The target is an IPExxxVDY family protein from Pasteurellaceae, and the sequence used may be only one domain of it.

Target sequence: MKKFVGDINIFLNALGEKQGSNLILKAISIVATDFEVEYFECDNIQHTYFHFFKRGVDFVFSKNNDSEFLESIFFYVNKYNNEYYEYPFLEQLFLELDNKFTQNDLIVKFGKPEAYSDNWIRYSINNKYVHFEFNELKELSQITLFIK

The site lay across a set of strands and their adjoining loops, where aromatic side chains were interspersed with acidic ones. The binder was a 126-residue nanobody that reached this surface with all three CDR loops. Residues are numbered sequentially along each chain, not by an antibody scheme.

Starting nanobody: QVQLVESGGGPVEAGGSLRLSCAASGRVPRTAIMAWFRQAPGKEREFLSVLKWRTGETSIADSVKGRFTMSRDPAKITVYLQMNGLKPEDTAVYYCAARWNFPPGDYSDESIYKDWGQGTQVTVSS

Every structure and every effect on binding described here was computed, not measured. Each candidate was built from, and compared with, the best design up to that point, called the parent sequence.

## Candidate 1: position 104

Changing Pro104 to Leu in CDR3 made the modelled interaction much weaker. The proline had rested against the target's His131 and Thr144. Leucine instead lay against the target's Glu133 and made a backbone hydrogen bond to His131, which apparently did not compensate. The edit was dropped.

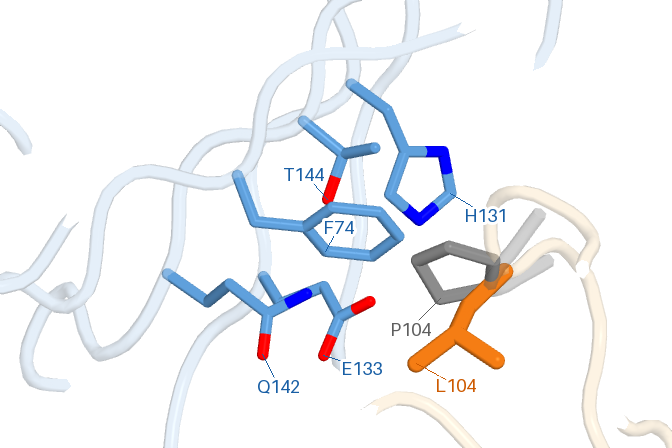
Pro104 to Leu near the target's His131, Glu133 and Thr144, with the old side chain gray, the new one orange and target residues blue. Throughout, dashed lines are the polar contacts of just the one model drawn; the description keeps to bonds found in a majority of the models.

## Candidate 2: position 105

With Gly105 to Arg in CDR3, the candidate came out far behind in the prediction and was set aside. The glycine backbone had hydrogen-bonded to the target's Trp120, whereas the variant could not be placed reliably. A long, charged side chain may not have fitted at this close approach.

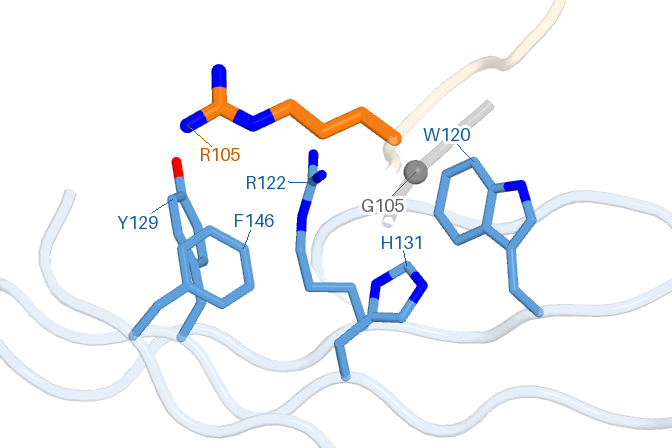
Gly105 to Arg, with the target's Trp120, Arg122 and Tyr129.

## Candidate 3: positions 27 and 54

Arg27 to Lys in CDR1 and Arg54 to Phe in CDR2 together weakened the modelled interaction sharply. Lysine kept the salt bridge to the target's Glu38 and the hydrogen bond to the Tyr39 backbone, but no longer packed against Glu38. Phenylalanine still met the target's Tyr76 and Tyr84 and added Asn81, but could not hydrogen-bond to Asn78. Either edit could have been responsible, and neither was kept.

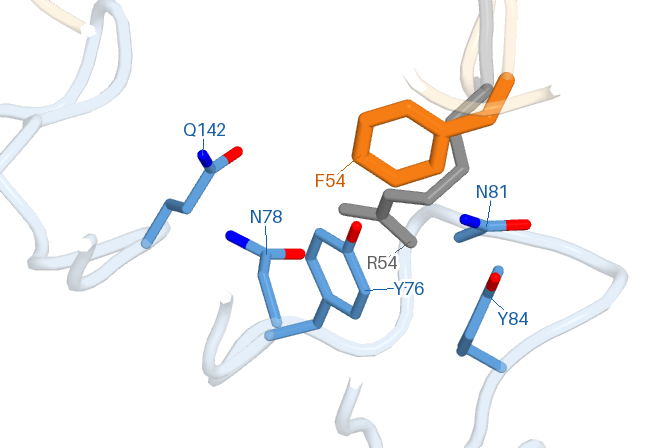
Arg54 to Phe among the target's Tyr76, Asn78, Asn81 and Tyr84.

## Candidate 4: positions 102 and 107

Phe102 to Asn and Tyr107 to Asn, both in CDR3, left the modelled interaction about the same. The phenylalanine had leaned on the target's Glu71 and the tyrosine had hydrogen-bonded to Glu133, while neither asparagine held a lasting contact. New contacts from the binder's Arg54 and Glu57 to the target's Asn81 and Tyr80 may have offset the losses. The parent sequence stayed.

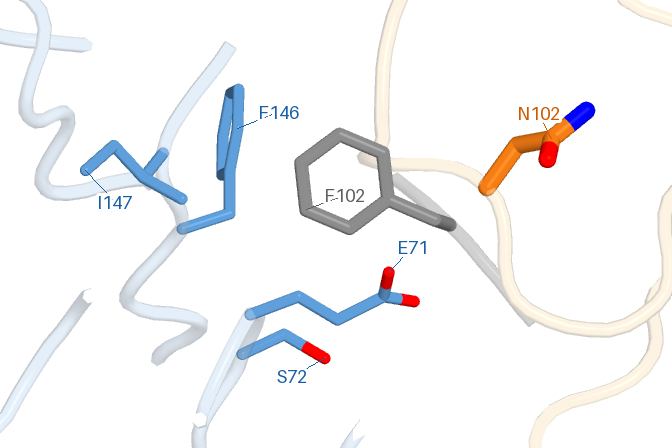
Phe102 to Asn beside the target's Glu71, Ser72 and Phe146.

## Candidate 5: positions 55 and 104

Thr55 to Asn in CDR2, combined with Pro104 to Leu in CDR3, came out ahead in the prediction. Threonine had only grazed the target's Asn78 and Asn81, whereas asparagine settled against Tyr80 and Asn82. The Leu104 backbone hydrogen-bonded to the target's Arg122, and the binder's Pro103 took over the contacts with His131 and Thr144.

Since Leu104 alone had done badly, Asn55 made the difference in its presence, although Asn55 was never tried by itself. Both edits entered the parent sequence.

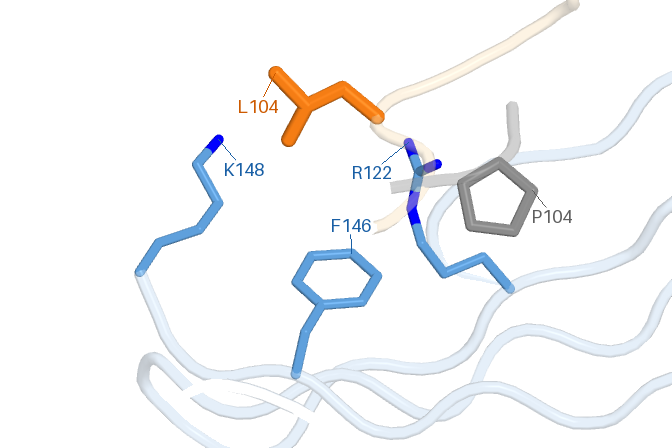
Pro104 to Leu near the target's Arg122 and Phe146, with the old binder laid onto the new pose.

## Candidate 6: position 102

The modelled interaction got weaker with Phe102 to Tyr in CDR3. The ring kept its contact with the target's Phe146 but traded Glu71 and Ser72 for Phe74. The binder's Pro103 also left the target's His131, and its Asp106 lost a hydrogen bond to Ser117, suggesting that the added hydroxyl displaced the loop. Phenylalanine was retained.

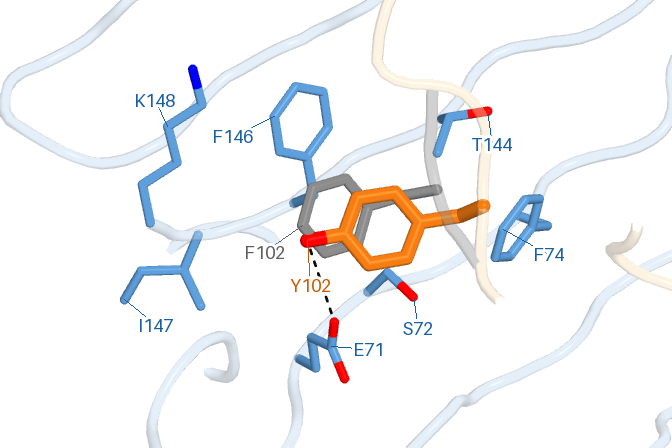
Phe102 to Tyr, with the target's Glu71, Ser72, Phe74 and Phe146.

## Candidate 7: position 106

Asp106 to Tyr in CDR3 put the candidate far behind in the prediction. Aspartate had hydrogen-bonded to the target's Ser117 and lain against Trp120. With tyrosine no dependable binding mode emerged, perhaps because a bulky ring could not replace a short hydrogen-bond acceptor. The edit went no further.

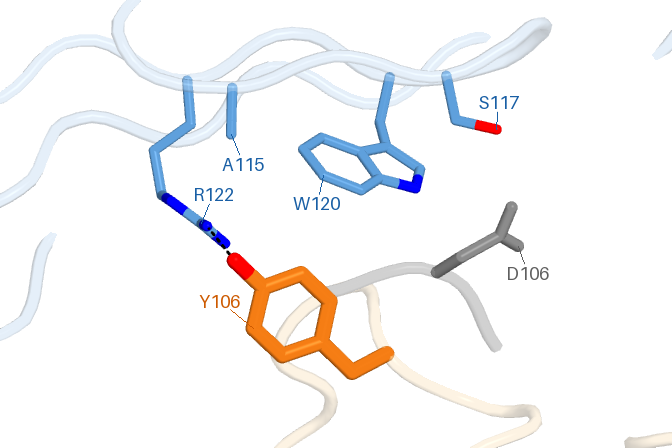
Asp106 to Tyr near the target's Ser117, Trp120 and Arg122.

## Candidate 8: position 57

After Glu57 to Lys in CDR2, the modelled interaction was much weaker, and the edit was discarded. Glutamate had only brushed the target's Tyr80 and Asn135, yet reversing its charge left the complex uncertain. Such light contacts did not explain so large a loss.

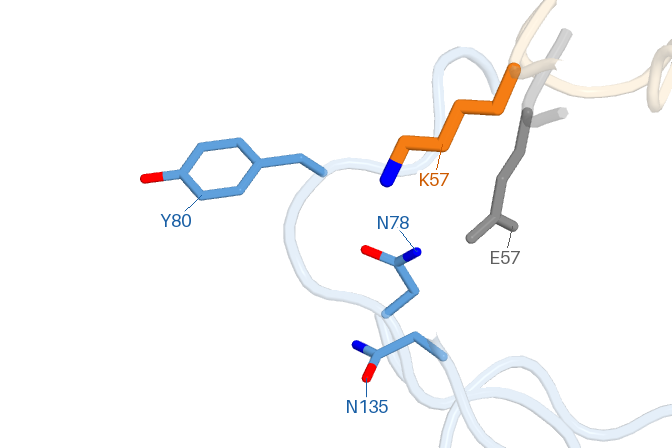
Glu57 to Lys, with the target's Asn78, Tyr80 and Asn135.

## Candidate 9: position 28

The candidate with Val28 to Asp in CDR1 came out far behind in the prediction. Valine had made only glancing contact with the target's Phe40, and the variant had no reliable placement. A negative charge may have been unwelcome near the target's Glu38, or valine may have supported the loop's shape. Valine stayed.

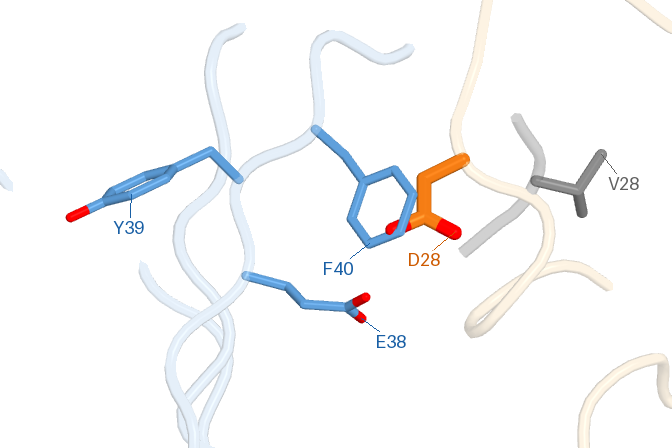
Val28 to Asp near the target's Glu38, Tyr39 and Phe40, with the variant laid onto the earlier design's pose.

## Candidate 10: position 104

Leu104 to Trp in CDR3 weakened the modelled interaction. Tryptophan reached the target's Phe146 but gave up the backbone hydrogen bond to Arg122. The binder's Phe102 meanwhile lost the target's Glu71, Ser72 and Phe146, so the larger ring seemed to gain its contact at a neighbor's expense. Leucine was retained.

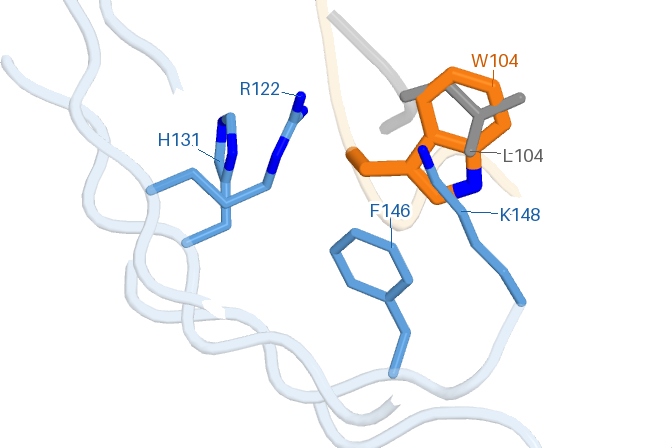
Leu104 to Trp, with the target's Arg122, His131 and Phe146.

## Candidate 11: position 30

Arg30 to Glu in CDR1 left the modelled interaction far weaker. Arginine had formed salt bridges with the target's Glu38 and Glu83 while lying against Phe53 and Tyr84. The variant could not be positioned with confidence, plausibly because glutamate turned that attraction into repulsion. It was not carried forward.

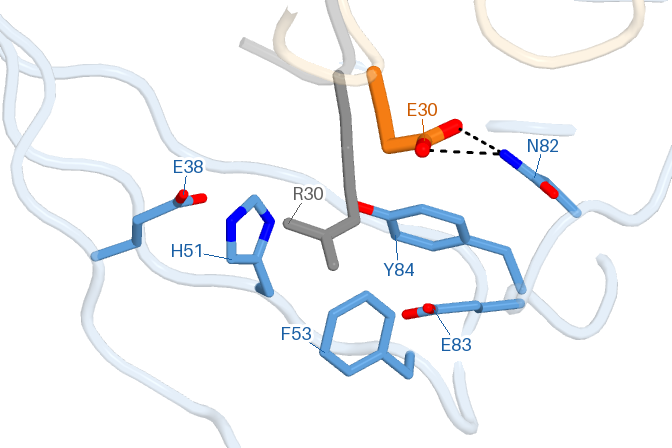
Arg30 to Glu among the target's Glu38, Phe53, Glu83 and Tyr84.

## Candidate 12: position 32

With Ala32 to Tyr in CDR1, the modelled interaction got stronger. Neither side chain held a steady contact with the target, so the effect was probably indirect, perhaps through bracing of the loops. The binder's Arg30 gained packing against the target's His51 while losing it against Glu83. The binder's Arg54 and Trp100 gained hydrogen bonds to the target's Asn78 and Asp43, respectively, although its Lys114 left Asp43. Tyr32 joined the parent sequence.

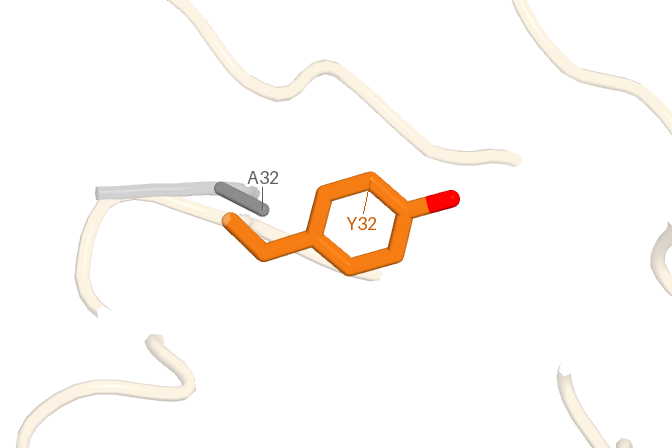
Ala32 to Tyr, with no target residue close enough to be drawn.

## Candidate 13: position 52

Lys52 to Arg in CDR2 came out far behind in the prediction. Arginine preserved the salt bridge to the target's Glu133 but not the hydrogen bond to Gln142, and the binder's Arg54 lost its bond to the target's Asn78. Positive charge alone was not enough, and lysine's compact tip probably fitted better. Lysine stayed.

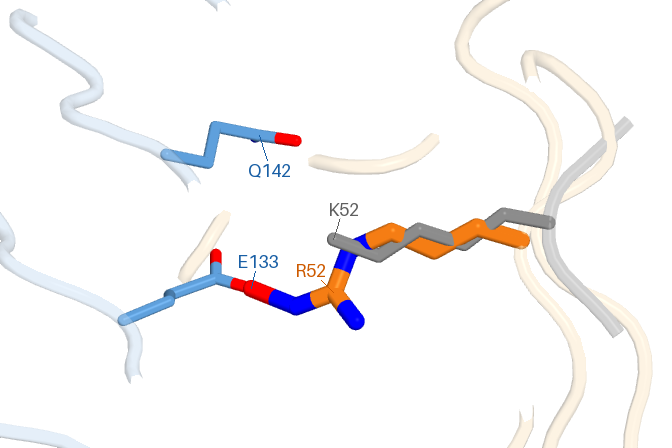
Lys52 to Arg beside the target's Glu133 and Gln142.

## Candidate 14: positions 31 and 103

Pairing Thr31 to Asn in CDR1 with Pro103 to Met in CDR3 made the modelled interaction much weaker. Asparagine still touched the target's Tyr49 but lost threonine's hydrogen bond to it and the contact with Phe74. Methionine lay against the target's Glu71 and Phe146, where proline had met His131 and Thr144. This candidate could not separate the two effects, and both edits were dropped.

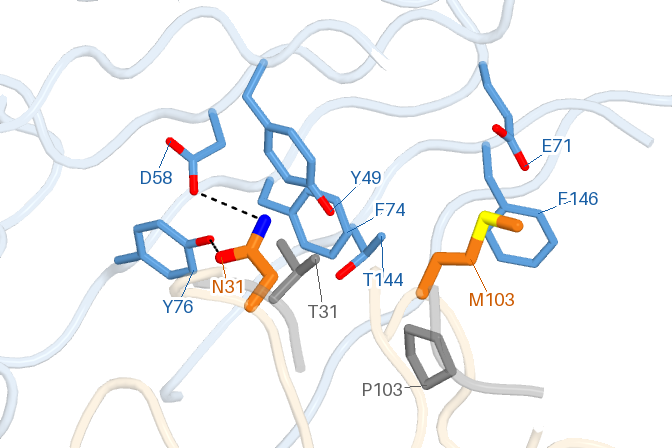
Pro103 to Met and Thr31 to Asn, with the target's Tyr49, Glu71, Phe74, Thr144 and Phe146.

## Candidate 15: position 101

Asn101 to Thr in CDR3 came out ahead in the prediction. It exchanged a hydrogen bond to the target's Glu71 for only a light touch on Phe74, so the benefit probably arose elsewhere. The binder's Asn55, Glu57 and Leu104 gained contacts with the target's Asn82, Asn78 and Arg122, respectively. The binder's Asp115 also no longer sat close to the like-charged Asp43 of the target. Thr101 entered the parent sequence.

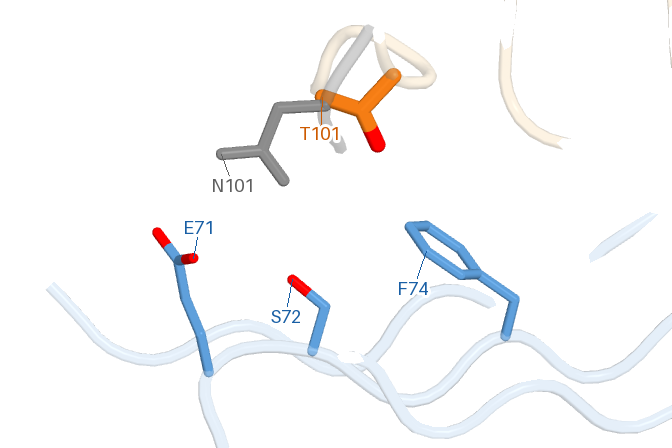
Asn101 to Thr near the target's Glu71, Ser72 and Phe74.

## Candidate 16: positions 52 and 102

The modelled interaction got much weaker with Lys52 to Asn in CDR2 and Phe102 to Thr in CDR3, and neither was kept. Lysine had bonded to the target's Glu133 and Gln142, while phenylalanine by then lay against Phe74, Tyr76 and Gln142. The variant yielded no trustworthy complex. Losing the charge, the ring or both could have caused this.

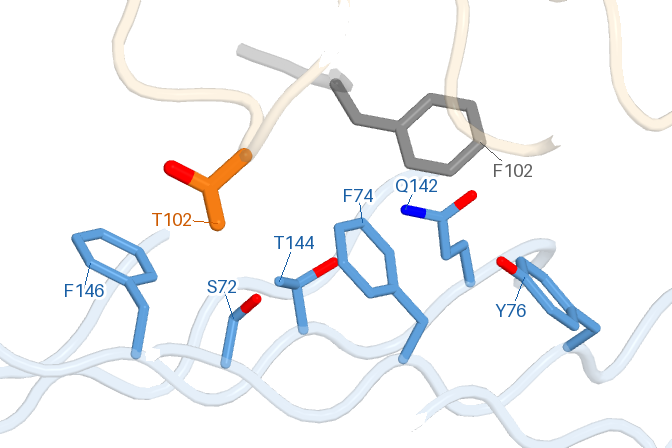
Phe102 to Thr, with the target's Phe74, Tyr76 and Gln142.

## Candidate 17: position 31

Thr31 to Asn in CDR1, made alone, came out far behind in the prediction and was dropped. Asparagine hydrogen-bonded to the target's Tyr76 instead of Tyr49 and lost contact with Phe74. The binder's Trp100 and Phe102 also left the target's Val60 and Tyr76, respectively. Threonine's hydroxyl and methyl groups seemed better matched to this aromatic patch than an amide.

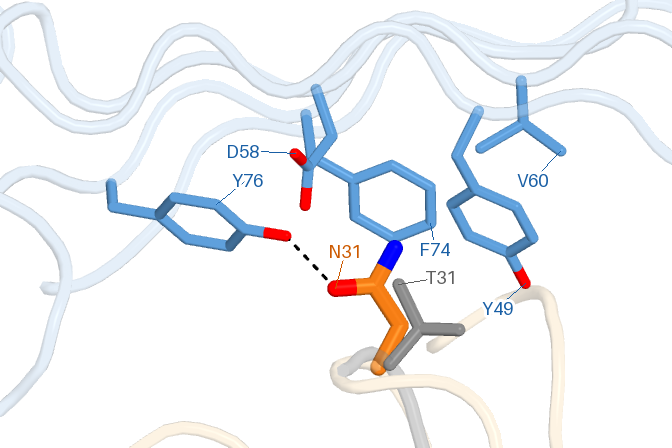
Thr31 to Asn among the target's Tyr49, Phe74 and Tyr76.

## The resulting design

Candidate 15 was the best overall, carrying Ala32 to Tyr, Thr55 to Asn, Asn101 to Thr and Pro104 to Leu. Its modelled interaction was much stronger than the starting design's, and its interface was predicted with confidence.

Final nanobody: QVQLVESGGGPVEAGGSLRLSCAASGRVPRTYIMAWFRQAPGKEREFLSVLKWRNGETSIADSVKGRFTMSRDPAKITVYLQMNGLKPEDTAVYYCAARWTFPLGDYSDESIYKDWGQGTQVTVSS

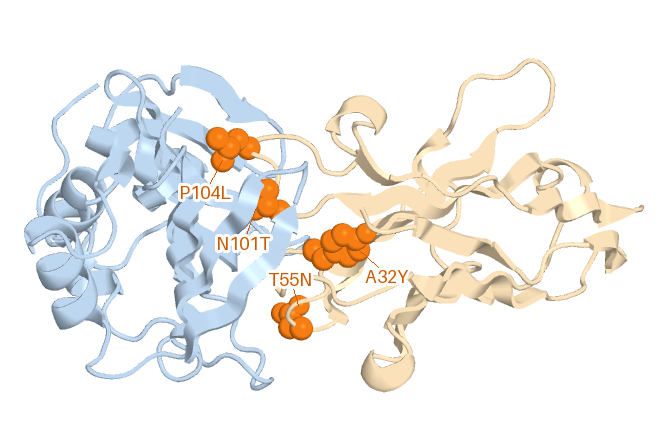
The final complex, with the target pale blue, the binder pale orange and the side chains that differ from the start as orange spheres.

## What this target wants

The predictions favored positive binder residues facing the target's acids: Arg27 at Glu38, Arg30 between Glu38 and Glu83, and Lys52 at Glu133, where it also reached Gln142. They favored a small hydroxyl-bearing residue, the binder's Thr31, against the target's Tyr49 and Phe74. In CDR2, the polar Arg54, Asn55 and Glu57 together engaged the target loop around Asn78 and Tyr80.

In CDR3, the preferred design set Trp100 against the target's Cys42, His47 and Val60, and Phe102 against Phe74 and Tyr76, though Phe102 had appeared replaceable in an earlier paired edit. Leu104, favored only once Asn55 was present, covered the target's Arg122, Tyr129, His131, Thr144 and Phe146. The small Gly105 and Asp106 suited the surface at the target's Trp120. The binder's Tyr32 and Thr101 helped with little or no direct contact.

The predictions argued against acids at binder positions 28 and 30, lysine at 57, and bulky replacements at 105 and 106, and against tryptophan at 104. Even conservative edits, namely Thr31 to Asn, Lys52 to Arg and Phe102 to Tyr, were disfavored, and each shifted contacts well beyond the edited residue.